# A nanobody against a helix-turn-helix domain

A lone arginine stands among the leucines, alanines and threonines of a helical patch on a helix-turn-helix domain-containing protein from Gammaproteobacteria. That patch, with the loops around it, was the target for a 122-residue nanobody.

Target sequence: MNVRESSLIAYDTLKTADLGRQEKQVLAGVALLIRTGQHTDGWVSRRQIAQLTGLETSTVAARTNSLIAAHRLVESEELTPCPVTGRNVHKVGLPASGGRAAA

Starting nanobody: QVQLVESGGGLVQAGGSLRLSCAASGLTSDIYAIGWFRQAPGKEREFVAAINLGVNLLYADSVKGRFTISRDNSKNTQYLQMNSLKPEDTAVYYCAAFRVGGGWANDDYDYWGQGTQVTVSS

Predicted complex (target, then binder):
């Protein structure tokens, strides 16, 4: 039950029937980056999302802000280096980063 | 029900090429990406390449410029073209389908194939 409960939180976050095309691309992109180990403790940068999705950086910024407002993404409190640019940025992640983090 | 079947593995000399295939059946609308992982004896399974079903590509740094992932929609098959192979590429290669609702640490929601062996000799 414990594994399914944390997975239900993650599953609910990824439900996309109510999202526009670009929001779906961004949310799936975050999930893919995390699933494939392209993250730091569940956090990914907007530039990583832009590289993956092919969306312009400004579009990714707008869509991540919409998803954060809708509680489908969370933004980090800390500034940490973006792996693409090296600049310190706020990163984004999935709400309730339950389940086990990949080592 | 989703099934993934890998093929195309084998023995190849360093510098050579192989093309892996992943034939998928029963794909559902909750699949958002398909990708390749590999695992060498005594090592952790590692990411190789993935294709977002919106046609965006992601590669591990160790394979960029050498490996290419592609998809043939008419056959529900994706391919991993592996060029300039090195002995360090020796591993079992797994195809995986990632679904909506899988937690980032919970593999129970993903679909995996049985794997295909790739061996690169010096």

All structures and effects described here came from computational prediction, and none was confirmed by experiment. Residues are numbered sequentially along each chain, without an antibody numbering scheme.

In the starting model, the binder's CDR2 lay against the target's Leu32, Leu52 and their neighbours, while Asp110 in CDR3 formed a salt bridge with the arginine, target Arg35. A script chose the replacements, and each design was built from and compared with the incumbent, the best design up to that point.

## The CDR2 face and the CDR3 loop

The binder was altered by N56I/L58D, both in CDR2, and its predicted grip on the target loosened. Asn56 had rested on target Leu52 and Thr53, and Leu58 on target Leu32, Leu33, Thr36, Gln38 and Leu52. The new design could not be placed reliably. Burying a carboxylate among leucines would be costly, though that explanation remained an inference.

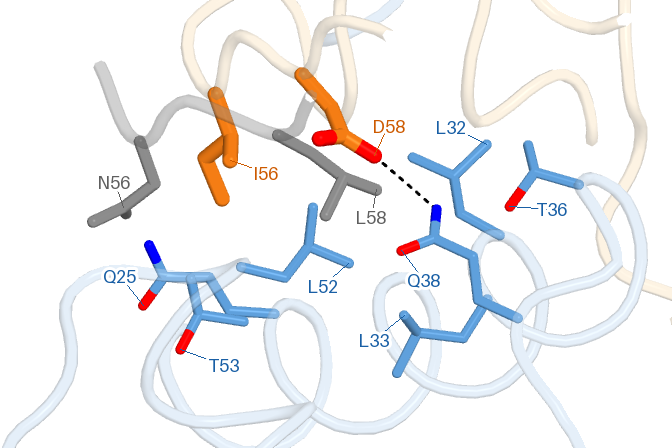
L58D and N56I near target Leu32, Leu33, Leu52 and Thr53, with old side chains in gray, new ones in orange and target residues in blue. The close-ups each come from a single predicted structure, whose polar contacts are dashed; the description keeps to bonds found in a majority of the models.

With the starting design as the baseline, N52L/W104Y, in CDR2 and CDR3, greatly raised predicted affinity. Asn52 had only grazed target Ala28 and Leu32, whereas the new leucine nestled against target Ala28, Gly29, Leu32 and Leu52. Position 104 exchanged target Ile34 and Gly42 for target Arg100, and as the binder resettled, its Leu53 reached target Gln25. Leucine plausibly suited the nonpolar surface better than an amide, but the two replacements were not separated. This design became the incumbent.

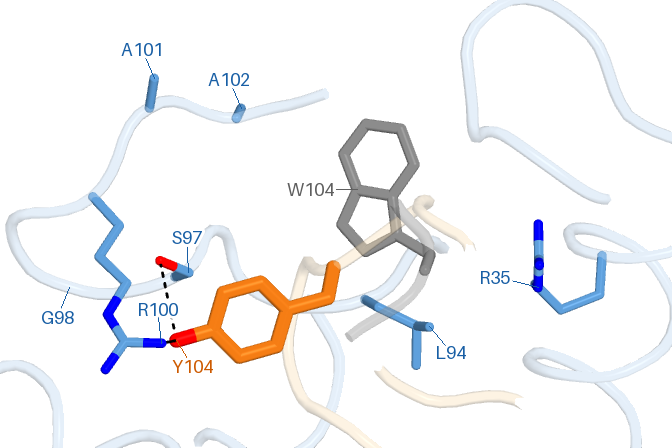
W104Y near target Leu94, Ser97 and Arg100.

## CDR1 beside the target helix

The model suggested that Y32W/G103E, in CDR1 and CDR3, left affinity far lower than before. The binder's Tyr32 had covered target Ala28, Ala31 and Leu32, while tryptophan lay toward target Lys24 and Ala28. Glu103 gained a salt bridge with target Lys15, but binder Leu52 lost target Gly29 and binder Leu58 lost target Leu52. The new ion pair apparently did not repay the disturbed packing.

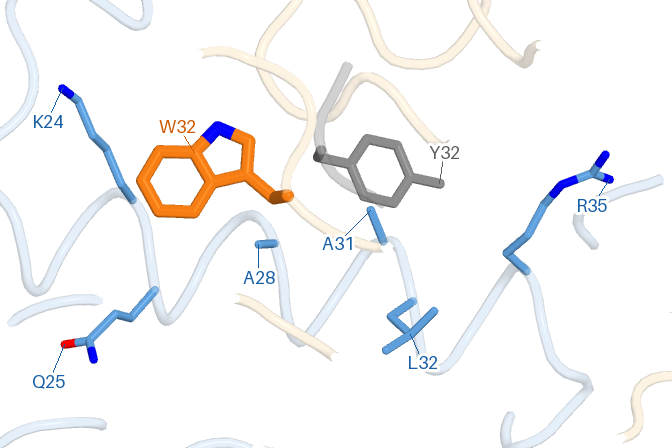
Y32W near target Lys24, Ala28, Ala31 and Leu32.

Y32K/Y59D, in CDR1 and CDR2, sharply loosened the predicted grip. Lysine kept none of Tyr32's contacts, aspartate lost Tyr59's faint touch on target Gln38, and the binder adopted a different orientation altogether. Either new charge may have been unwelcome beside a largely nonpolar site.

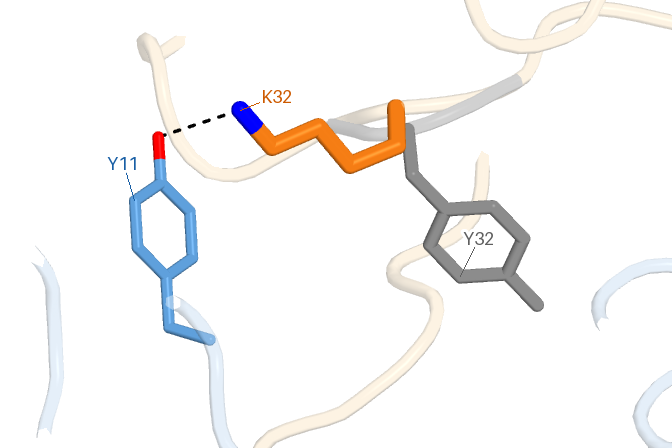
Y32K near target Tyr11, with the old binder laid onto the new pose.

Against the incumbent, A33F/A105M, in CDR1 and CDR3, greatly lowered predicted affinity. The binder's Ala33 had sat directly on target Leu32, while Ala105 had no stable partner. No trustworthy complex emerged, so crowding by the phenyl ring could only be conjectured.

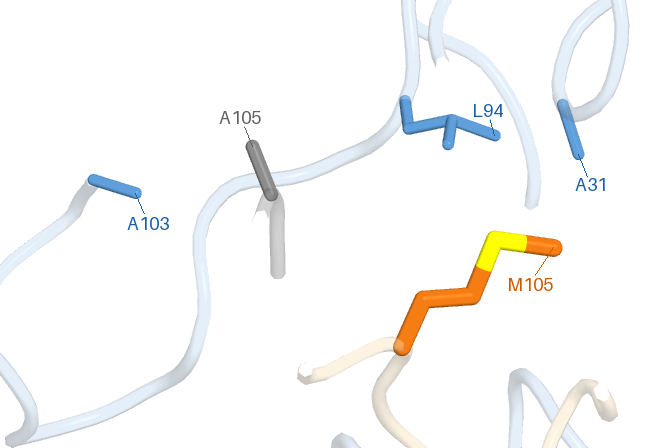
A105M near target Ala31, Leu94 and Ala103, with the variant laid onto the earlier design's pose.

## Arg35 and the helical surface around it

The model suggested that D30T/D110S, in CDR1 and CDR3, left affinity lower than before. Position 30 made no lasting contact in either form. Ser110 only brushed target Arg35, where aspartate had formed a salt bridge, and the binder moved. The lost ion pair was a possible cause, but this design did not isolate it.

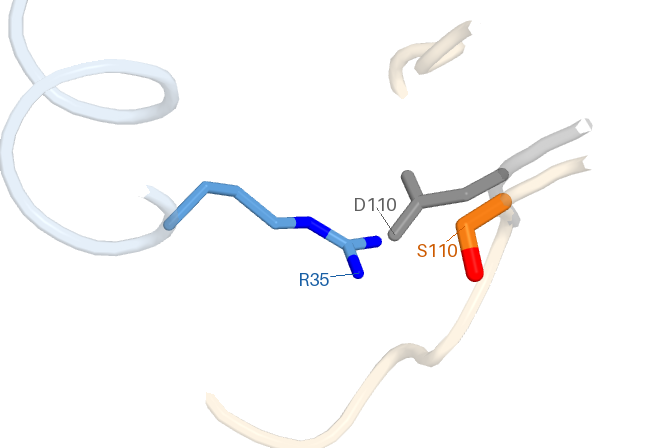
D110S beside target Arg35.

The binder was altered by A33L/D107Y, again in CDR1 and CDR3, and its modelled grip became much looser. Asp107 had also formed a salt bridge with target Arg35, and tyrosine found no partner in its place. Leu33 still met target Leu32, but the neighbouring binder Tyr32 lost its hold on the helix. New contacts from binder Phe47 and Val100 apparently could not offset these losses.

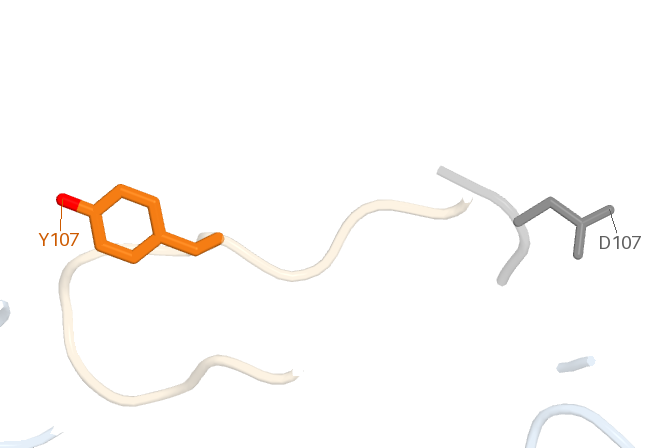
D107Y, with the old binder laid onto the new pose and no target residue close enough to be drawn.

Relative to the incumbent, Y32Q/Y104R, in CDR1 and CDR3, lowered predicted affinity. Glutamine retained only target Ala28 from the tyrosine's contacts, and position 104 moved from target Arg100 to Ser97. Binder Phe37 reached target Thr36, while binder Leu52 slipped off target Gly29. An added positive charge near the target's arginines may have contributed.

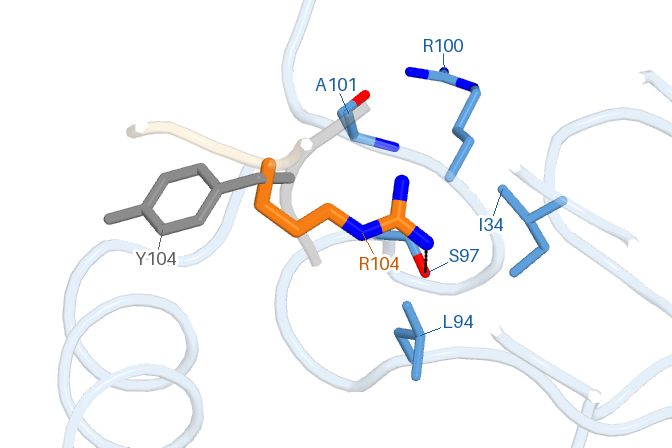
Y104R near target Leu94, Ser97 and Arg100.

According to the model, L52Y/D107I, in CDR2 and CDR3, left affinity far lower. Tyr52 kept the leucine's contacts, added target Thr53 and hydrogen-bonded to the backbone of target Gln25 and Gly29. Ile107, however, lost the salt bridge to target Arg35. The binder's Ala50 also left target Leu32, and its Asn56 lost a hydrogen bond to the backbone of target Thr53. Richer contacts at one position thus came with losses elsewhere.

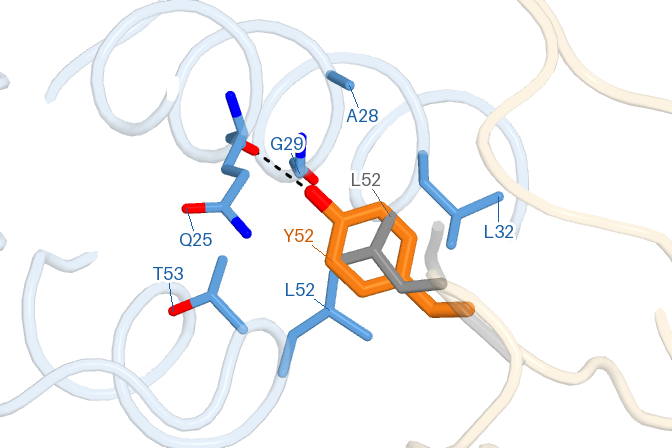
L52Y near target Gln25, Gly29, Leu32 and Leu52.

A33M/L52S, in CDR1 and CDR2, greatly weakened the predicted grip. Both original residues had touched target Leu32, and the model found no dependable placement for the new design. Adding bulk at 33 while removing nonpolar surface at 52 may have spoiled the fit around that leucine.

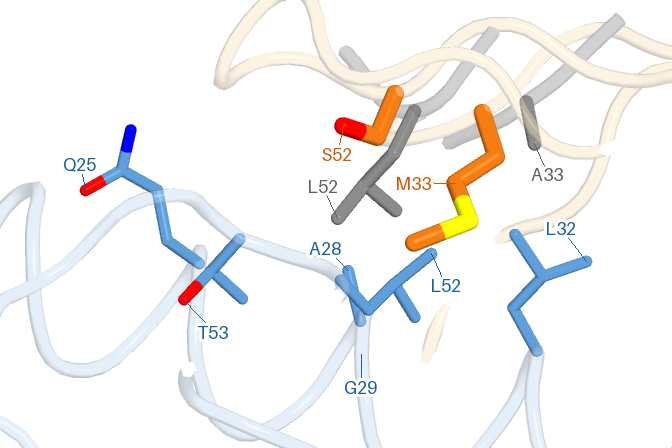
L52S and A33M near target Ala28, Gly29, Leu32 and Leu52.

## The flanks of the patch

With the incumbent as the baseline, Y32T/N106G, in CDR1 and CDR3, kept predicted affinity about level. Threonine touched only target Ala28, and glycine gave up Asn106's slight contact with target Arg35. The tyrosine's broad coverage therefore seemed dispensable, at least in this pairing, and could not alone explain the earlier losses involving binder position 32. The incumbent was retained.

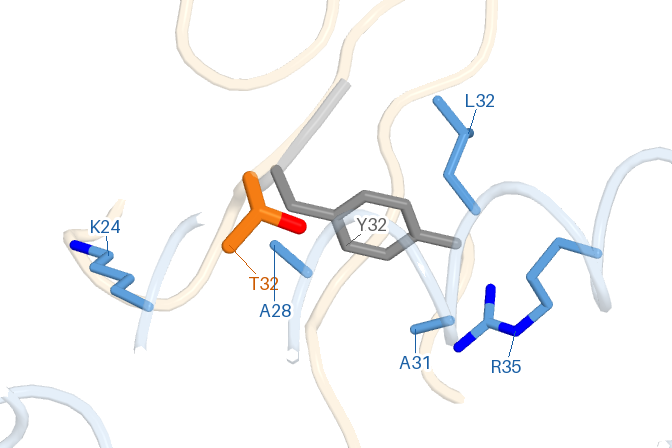
Y32T near target Ala28, Ala31 and Leu32.

The model suggested that L58S/G101R, in CDR2 and CDR3, left affinity much lower than before. Leu58 had spanned target Leu32, Thr36, Gln38 and Leu52, whereas serine offered just a hydrogen bond to Gln38. Arg101 found no partner where glycine had grazed target Leu14. CDR3 gained contacts with target Leu94 and Pro95, but these seemingly did not make up for the lost nonpolar cover.

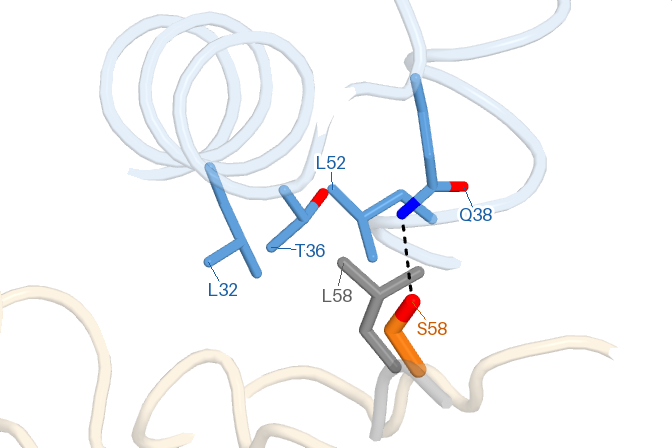
L58S near target Leu32, Thr36, Gln38 and Leu52.

The binder's CDR3 was altered by F98Y/Y104W, and its predicted grip loosened greatly. Phe98 had lain on target Leu32, while tyrosine sat on target Ala31 instead. The restored tryptophan at 104 lost target Arg100 and only skimmed target Arg72, and binder Leu52 again parted from target Gly29. The hydroxyl at 98 may have been hard to bury, though the larger ring at 104 could equally have mattered.

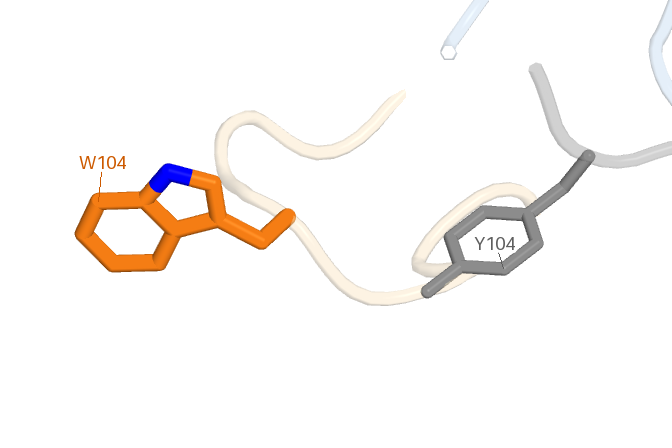
Y104W, with the old binder laid onto the new pose and no target residue close enough to be drawn.

Compared with the incumbent, Y104M/D110K, both in CDR3, held predicted affinity near baseline. Methionine made no lasting contact, and lysine merely brushed target Arg35 in place of the salt bridge. The contacts did not explain this tolerance. It did suggest that neither Tyr104 nor Asp110 was indispensable, and it cast doubt on blaming the ion pair for the result of D30T/D110S. The incumbent stayed.

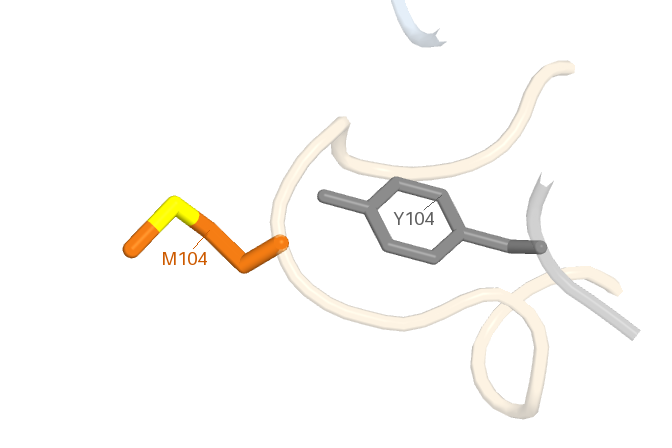
Y104M, with the old binder laid onto the new pose and no target residue near enough to appear.

The model put affinity far lower after A33P/D107S, in CDR1 and CDR3. Proline kept target Leu32 and added target Ala28, but binder Tyr32 lost target Ala31 and Leu32, and binder Asn56 lost its hydrogen bond to the backbone of target Leu52. Ser107 scarcely reached target Arg35. Proline's rigid backbone, the missing carboxylate or both could have been responsible.

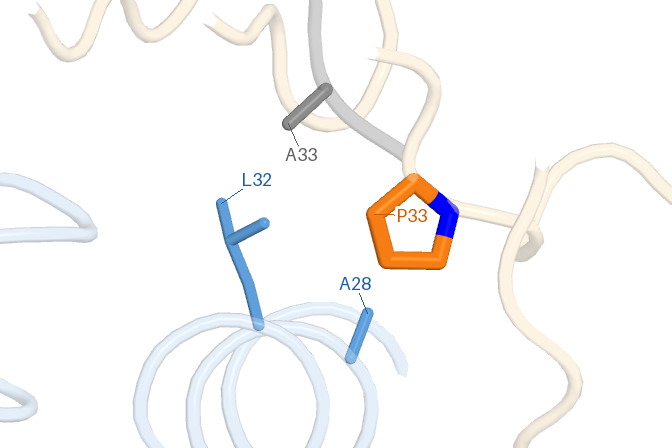
A33P beside target Ala28 and Leu32.

## The base of CDR3 and its surroundings

The binder was altered by V100L/Y109T, both in CDR3, and its predicted grip tightened. Val100 had made only glancing contact with target Leu14 and Leu27, whereas leucine settled against target Thr16 and Leu27. Position 109 had no steady partner before or after, and binder Tyr104 gained target Pro95 as the complex adjusted. The longer nonpolar side chain probably closed a gap, although an indirect effect of Thr109 could not be excluded. This design became the incumbent.

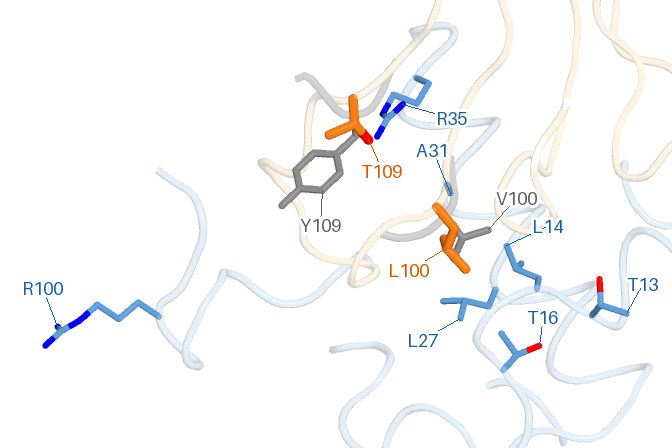
V100L and Y109T, shown with target Leu14, Thr16, Leu27 and Arg35.

With that new incumbent as the baseline, L52N/R99G, in CDR2 and CDR3, greatly lowered predicted affinity. The restored asparagine only grazed target Tyr11, Leu32 and Leu52, while position 99 remained marginal to target Arg35. Binder Ala50 and Leu58 both lost target Leu32, and binder Leu53 lost target Gln25. This suggested that the leucine at 52 supported the whole CDR2 face, though glycine may also have loosened CDR3.

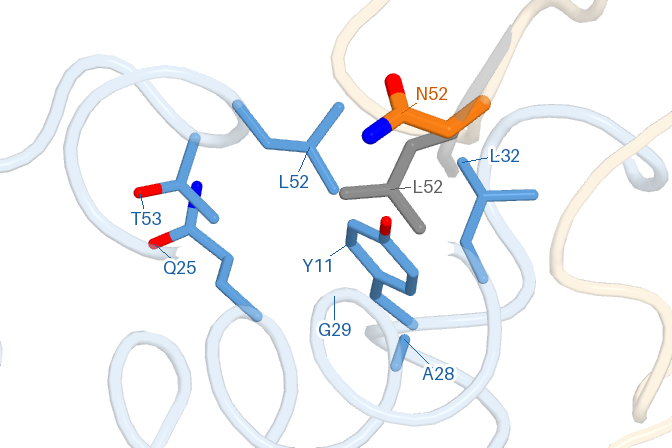
L52N near target Ala28, Gly29, Leu32 and Leu52.

## What the target asks of a binder

The best design carried N52L/W104Y/V100L/Y109T. Its interface was modelled with confidence, and its predicted binding was far better than that of the starting nanobody.

Final nanobody: QVQLVESGGGLVQAGGSLRLSCAASGLTSDIYAIGWFRQAPGKEREFVAAILLGVNLLYADSVKGRFTISRDNSKNTQYLQMNSLKPEDTAVYYCAAFRLGGGYANDDTDYWGQGTQVTVSS

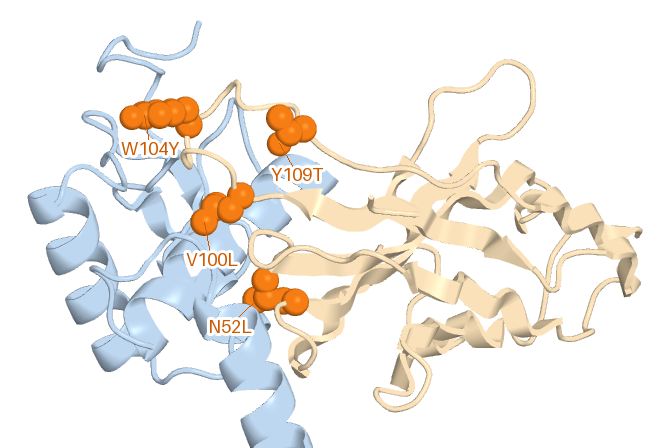
The final complex, with the target in pale blue, the binder in pale orange and the side chains that differ from the start as orange spheres.

The predictions favored a close nonpolar fit around target Leu32, supplied by the binder's Ala33, Ala50, Leu52, Leu58 and Phe98. They favored leucine at binder position 52 over target Ala28 and Gly29, and leucine at 100 against target Thr16 and Leu27. At the edges, binder Asn56 hydrogen-bonded to the backbone of target Leu52 and Thr53, while binder Tyr104 and Ala105 engaged the loop at target Pro95.

Beside target Arg35, the predictions favored keeping binder Asp107, although in the final model it bonded through a backbone hydrogen bond and Asp110 supplied the salt bridge. Binder positions 32, 104 and 110 each tolerated a replacement in one pairing.

Since every design changed two residues, these preferences remained inferences. Within that limit, the predictions argued against anything larger than alanine at binder position 33, polar side chains at 52 or 58, removal of the aspartate at 107, and new polar contacts gained at the expense of the packing around target Leu32.